Mutations in a nanobody designed against 2-amino-4-hydroxy-6-hydroxymethyldihydropteridine diphosphokinase

Target, the diphosphokinase from Bacillota: MNKVYLSLGSNLGDREENLKKAVYELSRWEGITLKKLSPIYETKPVGYLDQGMFLNIAAEVETDIEPYDFLKVINEIEKKLKRERIIRWGPRTIDIDILLYGNISLSSEILTIPHPRMWERAFVLIPLNDINPAIKKGDVYISDLIEKLPDKEGVTRYKKDWYKEV

Starting nanobody, numbered sequentially along the chain: QVQLQESGGGLVQPGGSLRLSCAASGLFLSIFDASWYRQAPGKERELVATTDGDGSITQYADSVKGRFTISRDNAKNTVSLQMNSLKPEDTAVYYCNLFRKTLLVLLDYWGQGTQVTVSS

The predicted pose of the binder on its target:
Amino acid sequence: MNKVYLSLGSNLGDREENLKKAVYELSRWEGITLKKLSPIYETKPVGYLDQGMFLNIAAEVETDIEPYDFLKVINEIEKKLKRERIIRWGPRTIDIDILLYGNISLSSEILTIPHPRMWERAFVLIPLNDINPAIKKGDVYISDLIEKLPDKEGVTRYKKDWYKEV
Amino acid sequence: QVQLQESGGGLVQPGGSLRLSCAASGLFLSIFDASWYRQAPGKERELVATTDGDGSITQYADSVKGRFTISRDNAKNTVSLQMNSLKPEDTAVYYCNLFRKTLLVLLDYWGQGTQVTVSS
Repeated sequence: MNKVYLSLGSNLGDREENLKKAVYELSRWEGITLKKLSPIYETKPVGYLDQGMFLNIAAEVETDIEPYDFLKVINEIEKKLKRERIIRWGPRTIDIDILLYGNISLSSEILTIPHPRMWERAFVLIPLNDINPAIKKGDVYISDLIEKLPDKEGVTRYKKDWYKEV
Repeated sequence: QVQLQESGGGLVQPGGSLRLSCAASGLFLSIFDASWYRQAPGKERELVATTDGDGSITQYADSVKGRFTISRDNAKNTVSLQMNSLKPEDTAVYYCNLFRKTLLVLLDYWGQGTQVTVSS
């Protein structure tokens, strides 16, 4: 069993409902156990023009699924929630990214764990700190990393206690 | 190492058919949106057809609707384009594209292209 940390985001449609549906699909997947969820945060998109505000969360799950198979699982969940059209650079119904996977270190063209960009993004670290403040990059707690991030002011609390387990 | 290899191009008469294939290696095809683009000499590259990771969504340029069919076989890591009722204006280099974008990930892979020539 591995503890897996995920970042989820939505900036299209009913963003909160999209997050609820994604978490529900994760929680019901055979071999995946939902352990913790962060509050929802609202964040400004980074890097691309003409995109609306994201809602972001972090999640902790437990699984014995291997990392590459888990990548296929999160892709299946993303597809299940996709809208009816493909827009290459458009807003996102739901995106799910793997951040950490137990103590596994993995680097390939399609999957890198720990995710190399996770440590420099406030929309990742702020929700992640809510569910596990003991996480470190090397010897540095993520709370200390957050204090130095210039984008932290673009991340605001949106909703607490937003998900009811079934 | 990710690689995309297109095949199936060639010379064909108007009204004929060709089937393009894109063989992918070093990845799981199911996590990508798959597309065919084409570029005629002196023109911009244009989208021809696209399909999502399990093929449940397909979209076509208006100029090819009813004549072209995109398909994918995730078990074989292949994407195909069946091209029927070919016209001279379909002459172009055809490119396979695999695209996946999330909050933290951008993967955008292109093949080298295969020439399709429709001429009498």

All structures and outcomes below are computed predictions and have not been tested experimentally.

1. With the starting nanobody as the template, the first mutant changes T to M at position 50, a CDR2 residue resting against target I86. This variant is predicted to bind much like the template. M50 keeps I86 and reaches target R88, while contact with target R85 passes from nanobody Q59 to I57. The extra reach seems to add little, and T50 stays.

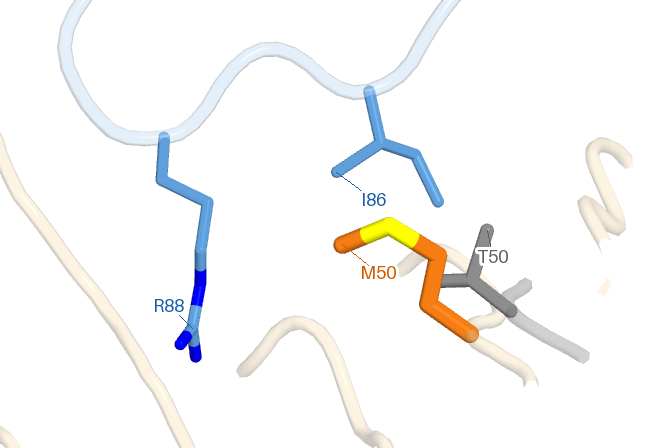
T to M at position 50 beside target I86 and R88, with the old side chain in gray, the new one in orange and target residues in blue. Each close-up shows one of several predicted models, with close polar atoms joined by dashes; the text counts only contacts that most of the models share.

2. The mutation T to V at position 51 alters a CDR2 residue that only grazes target I86. In the model, the complex forms about as readily as before. V51 is equally peripheral, so exchanging a hydroxyl for a methyl group probably matters little. The template is unchanged.

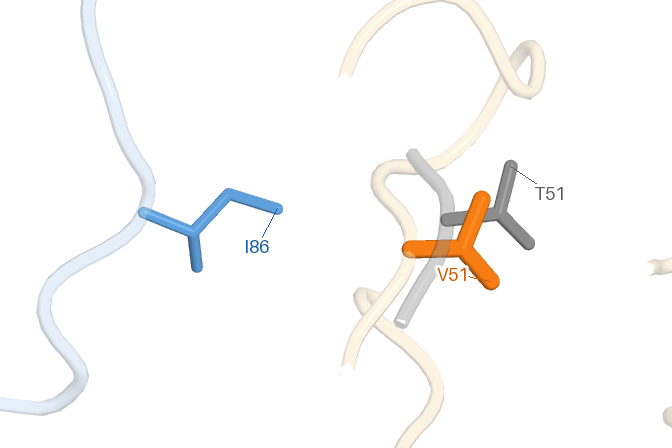
T to V at position 51, with target I86.

3. In CDR3, F to S at position 99 replaces a ring that lies against target R88 and W89. Per the model, this probably impairs recognition of the target. S99 makes no lasting contact, although nanobody F32 now meets target I110. An aromatic ring suits the flat faces of arginine and tryptophan, which serine is likely too small to cover. F99 is retained.

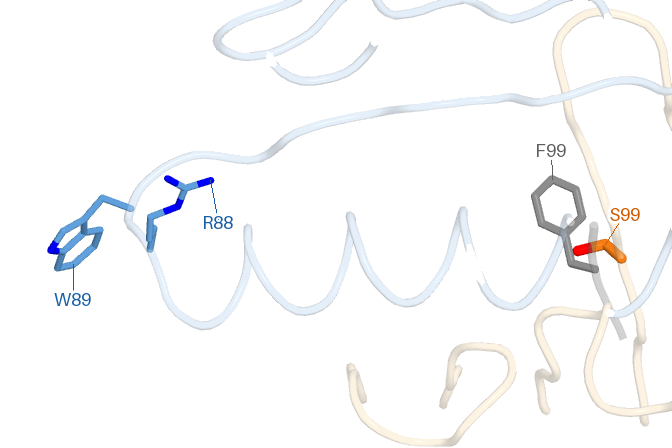
F to S at position 99, with target R88 and W89.

4. The next mutation is L to V at position 103. This CDR3 leucine nestles against target F54, D95 and F123, and its backbone hydrogen-bonds to target D95 and D97. Predicted binding is reduced, and L103 stays. V103 keeps the same side-chain neighbors but loses the backbone bond to D97. The shorter, β-branched residue may seat the loop less well against this target strand.

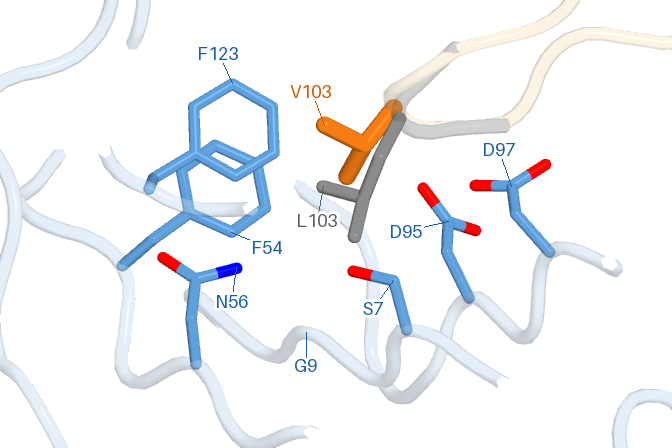
L to V at position 103, with target residues including F54, D95, D97 and F123.

5. The mutation D to R at position 108 reverses the charge of a CDR3 residue that forms a salt bridge with target R88. This variant is predicted to be a far weaker binder and is set aside. R108 finds no stable partner, and CDR2 rearranges: T50 and D52 leave target I86, while D54 moves from target K79 to R83. Losing the salt bridge and bringing like charge toward R88 could both contribute.

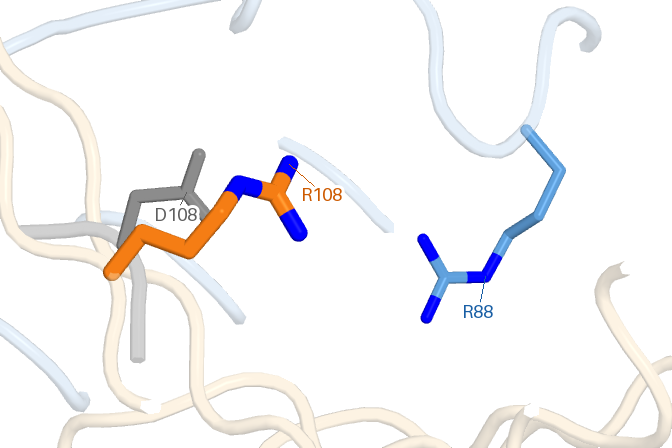
D to R at position 108, with target R88.

6. This mutant combines D to S at position 54 with V to I at position 105. D54 in CDR2 touches target K79, and V105 in CDR3 brushes target D97 and H115. The modelled complex forms about as readily as with the template. S54 has no persistent contact, whereas I105 settles against H115. The changes may each be minor or may cancel, and neither is kept.

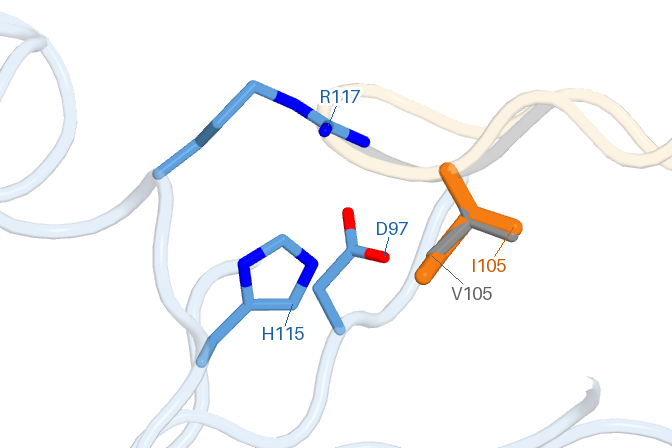
V to I at position 105, with target D97, H115 and R117.

7. The mutation T to S at position 51 returns to the residue at the fringe of target I86. Per the model, it probably leaves recognition intact. S51 also makes only glancing contact. Since threonine, valine and serine behave alike, the target appears indifferent among small side chains here. T51 remains.

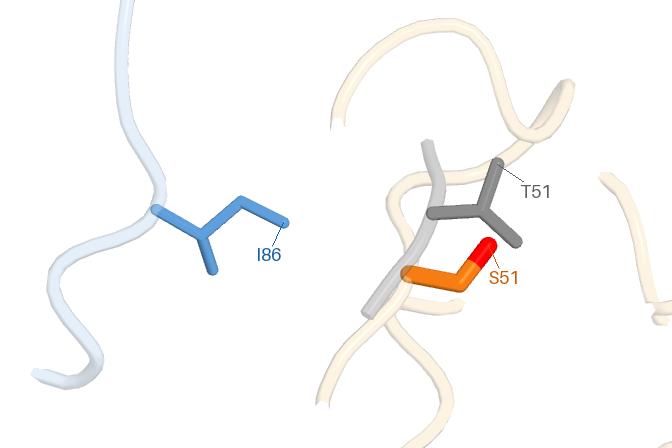
T to S at position 51, with target I86.

8. Here G to E at position 53 accompanies L to V at position 103. G53 in CDR2 lies just within reach of target K79, and L103 sits against target F54, D95 and F123. Predicted binding is sharply reduced, and both mutations are dropped. The model finds no reliable placement for this mutant, so contacts cannot explain the result. The valine alone costs less in mutant 4, suggesting that E53 adds a penalty, at least in this combination.

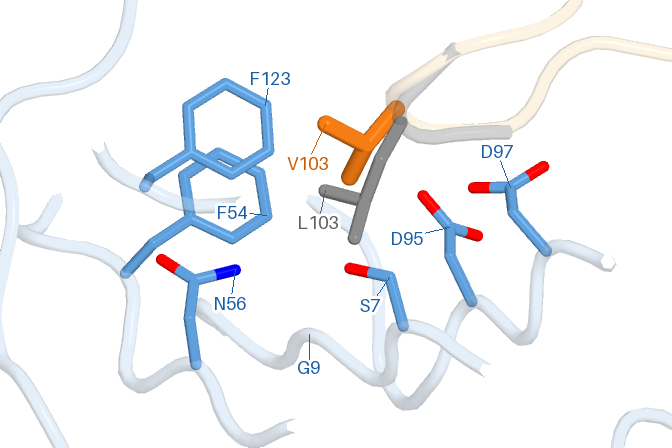
L to V at position 103, with target residues including F54, N56, D95 and F123.

9. This mutant pairs I to V at position 31 with L to N at position 103. I31 in CDR1 leans on L71 and N75 of a target helix, while L103 contacts target F54, D95, D97 and F123. The variant is predicted to bind far more weakly and is discarded. V31 loses L71, and N103 loses both the side-chain contact with D95 and the backbone bond to D97. A polar amide is probably a poor match for the target phenylalanines, but the loss cannot be assigned to either mutation alone.

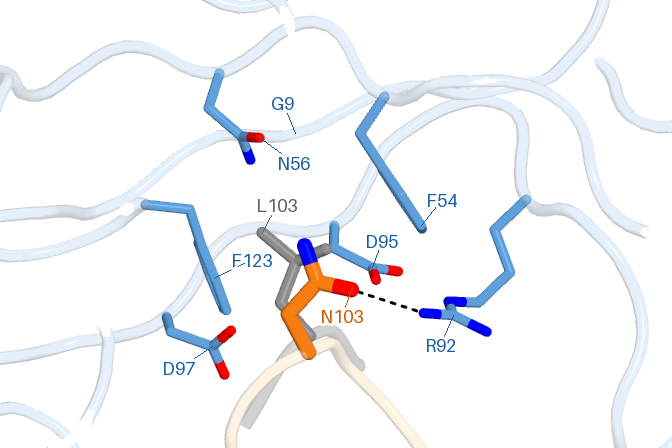
L to N at position 103, with target residues including F54, D95, D97 and F123.

10. The mutation K to R at position 101 affects a CDR3 residue that lies along target W89 and hydrogen-bonds to target R92 through its backbone. The modelled complex forms more readily, and this mutant becomes the template. R101 preserves those contacts and adds hydrogen bonds to the backbone of target R88 and G90. Nanobody framework residue Y37 also gains a bond to R88. The guanidinium group can donate to several carbonyls at once, which apparently outweighs its closeness to the positive R92.

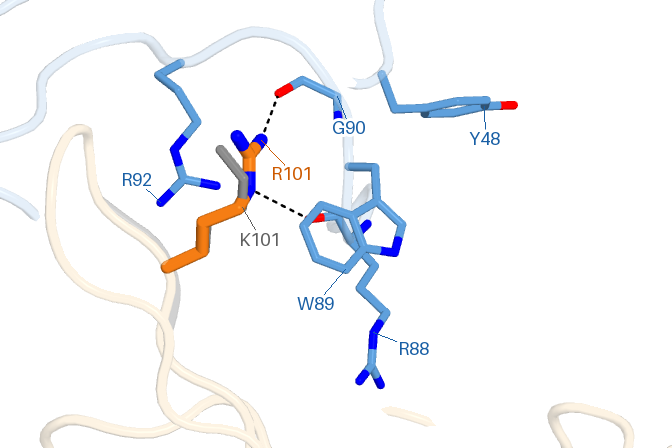
K to R at position 101, with target Y48, R88, W89, G90 and R92.

11. The next mutant carries D to N at position 52 and V to S at position 105. D52 in CDR2 rests on target I86, and V105 skims target D97, H115 and R117. Per the model, the pair probably enhances recognition, and both mutations enter the template. N52 keeps I86, while S105 hydrogen-bonds to D97 and H115. Nanobody L104 gives up its backbone bond to H115, and I31 gains one to target N75. A hydroxyl plausibly suits this polar patch better than valine or isoleucine, though neither mutation is tested alone.

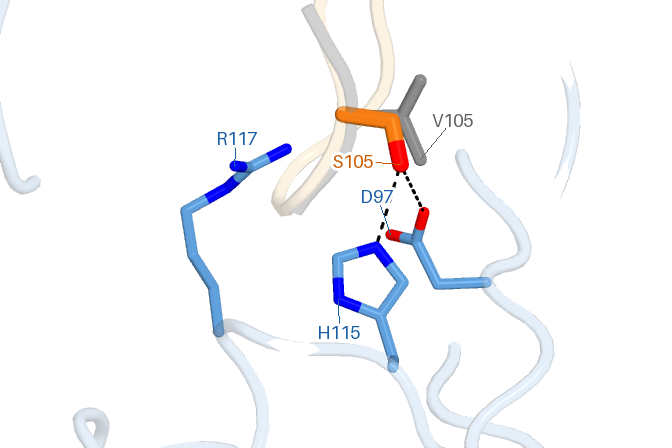
V to S at position 105, with target D97, H115 and R117.

12. The mutation R to T at position 101 replaces the arginine that touches target W89 and R92 and bonds to the backbone of target R88 and G90. Predicted binding is reduced, so R101 stays. T101 hydrogen-bonds to R92 but loses R88, W89 and G90, and nanobody L103 loses target G9 and its backbone bond to D97. Reach seems to matter more here than relief from like charge.

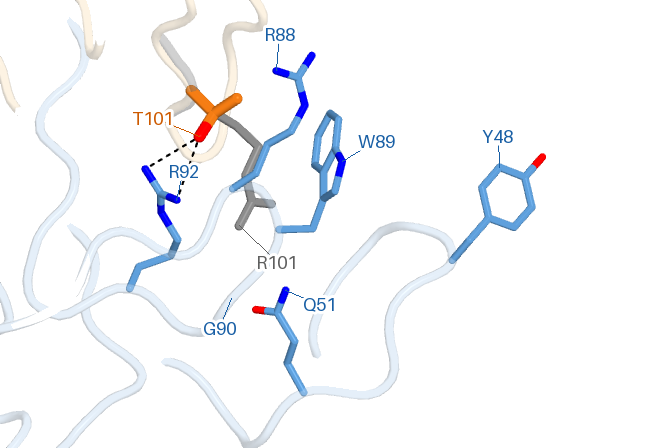
R to T at position 101, with target residues including R88, W89, G90 and R92.

13. The mutation F to D at position 99 puts an acid in place of the ring against target R88 and W89. This variant is predicted to be a weaker binder and is not kept. D99 forms a salt bridge with R88 but leaves W89, and the bonds from nanobody R101 to target R88 and from L103 to target D97 disappear. A complementary charge apparently cannot replace the ring's broad surface.

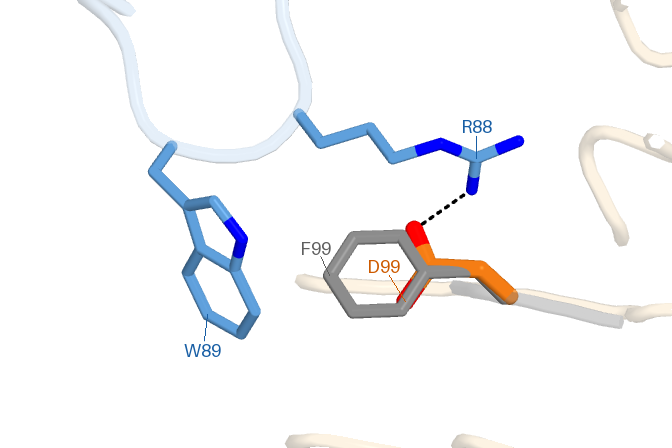
F to D at position 99, with target R88 and W89.

14. In CDR1, F to I at position 28 alters the residue lying against target Y68, K72 and I110. The modelled complex forms about as readily, and the template keeps F28. I28 has the same partners, while hydrogen bonding to target N75 shifts from nanobody I31 to S30 and R100. This patch seems to accept hydrophobic bulk with or without a ring.

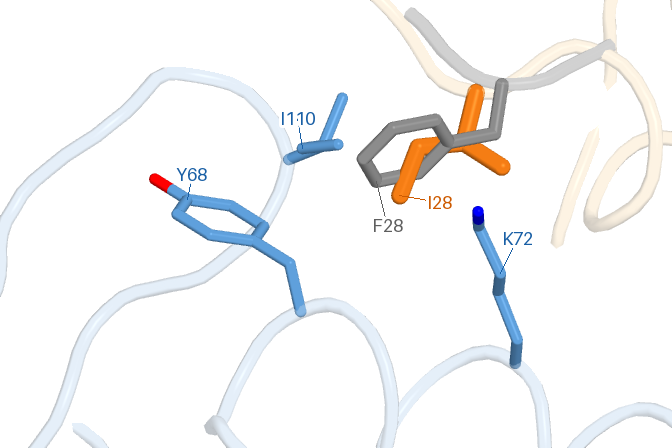
F to I at position 28, with target Y68, K72 and I110.

15. The mutation F to R at position 99 again replaces the aromatic partner of target R88 and W89. Per the model, it probably impairs recognition, and F99 stays. R99 holds no consistent contact, nanobody N97 and R101 lose their bonds to R88, and L106 leaves W89. Repulsion from R88 may contribute, but serine and aspartate also fare poorly, pointing to the missing ring as the shared cause.

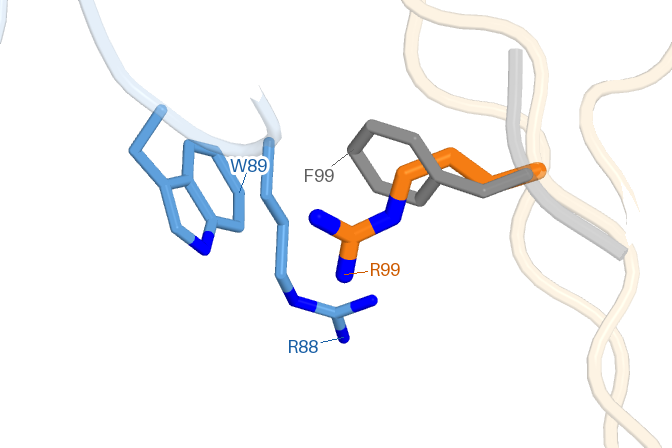
F to R at position 99, with target R88 and W89.

16. The mutation T to I at position 102 changes a CDR3 residue that touches target D95 and hydrogen-bonds to target D97. Predicted binding is greatly reduced, so T102 is retained. I102 contacts both aspartates but cannot supply the hydrogen bond, and nanobody R101 loses its bond to the target R88 backbone. Covering carboxylates with a nonpolar side chain is likely costly.

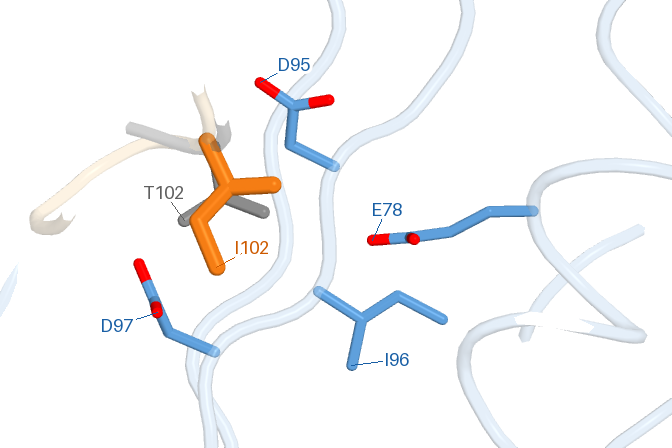
T to I at position 102, with target E78, D95, I96 and D97.

17. The mutation Y to F at position 109 removes the hydroxyl from a CDR3 residue that hydrogen-bonds to the backbone of target E109. This variant is predicted to be a stronger binder and becomes the template. F109 lies against target E109 and I110. Freed of the hydrogen bond, the ring may settle more snugly on this loop.

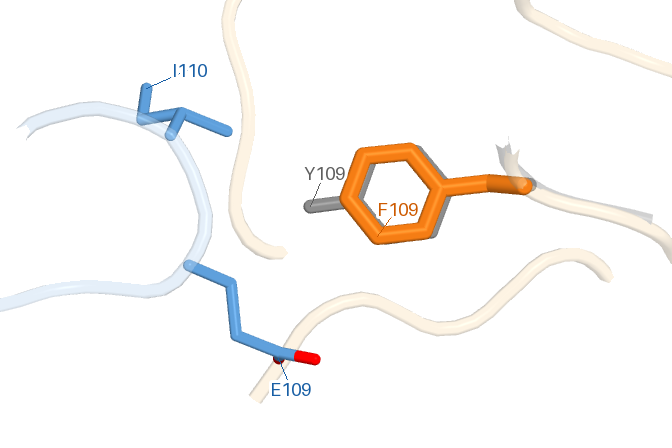
Y to F at position 109, with target E109 and I110.

Mutant 17 is the best design overall, with a confidently modelled interface and far better predicted binding than the starting nanobody. It carries D to N at position 52, K to R at position 101, V to S at position 105 and Y to F at position 109.

Final nanobody: QVQLQESGGGLVQPGGSLRLSCAASGLFLSIFDASWYRQAPGKERELVATTNGDGSITQYADSVKGRFTISRDNAKNTVSLQMNSLKPEDTAVYYCNLFRRTLLSLLDFWGQGTQVTVSS

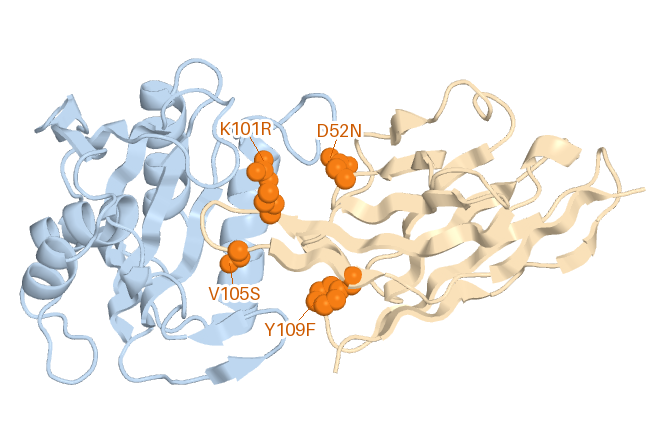
The final complex, with the target in pale blue, the nanobody in pale orange and side chains that differ from the start as orange spheres.

The predictions favor an interface carried mainly by CDR3. They favor an aromatic ring at nanobody position 99 against target R88 and W89, and arginine at 101 to reach the backbone of that loop. Around target D95, D97 and H115, they favor a small hydrogen-bond donor at 102, leucine at 103 beside target F54 and F123, and serine at 105, the last supported only together with N52. At position 109, phenylalanine is preferred to tyrosine beside target I110. Nanobody position 28 accepts either large hydrophobic residue tried, and positions 50 and 51 tolerate the substitutions made there.

The predictions argue against small or charged residues at 99, a short side chain at 101, a nonpolar one at 102 and a shorter one at 103. They also disfavor positive charge at 108, even though the D108 salt bridge to target R88 is not among the final model's contacts.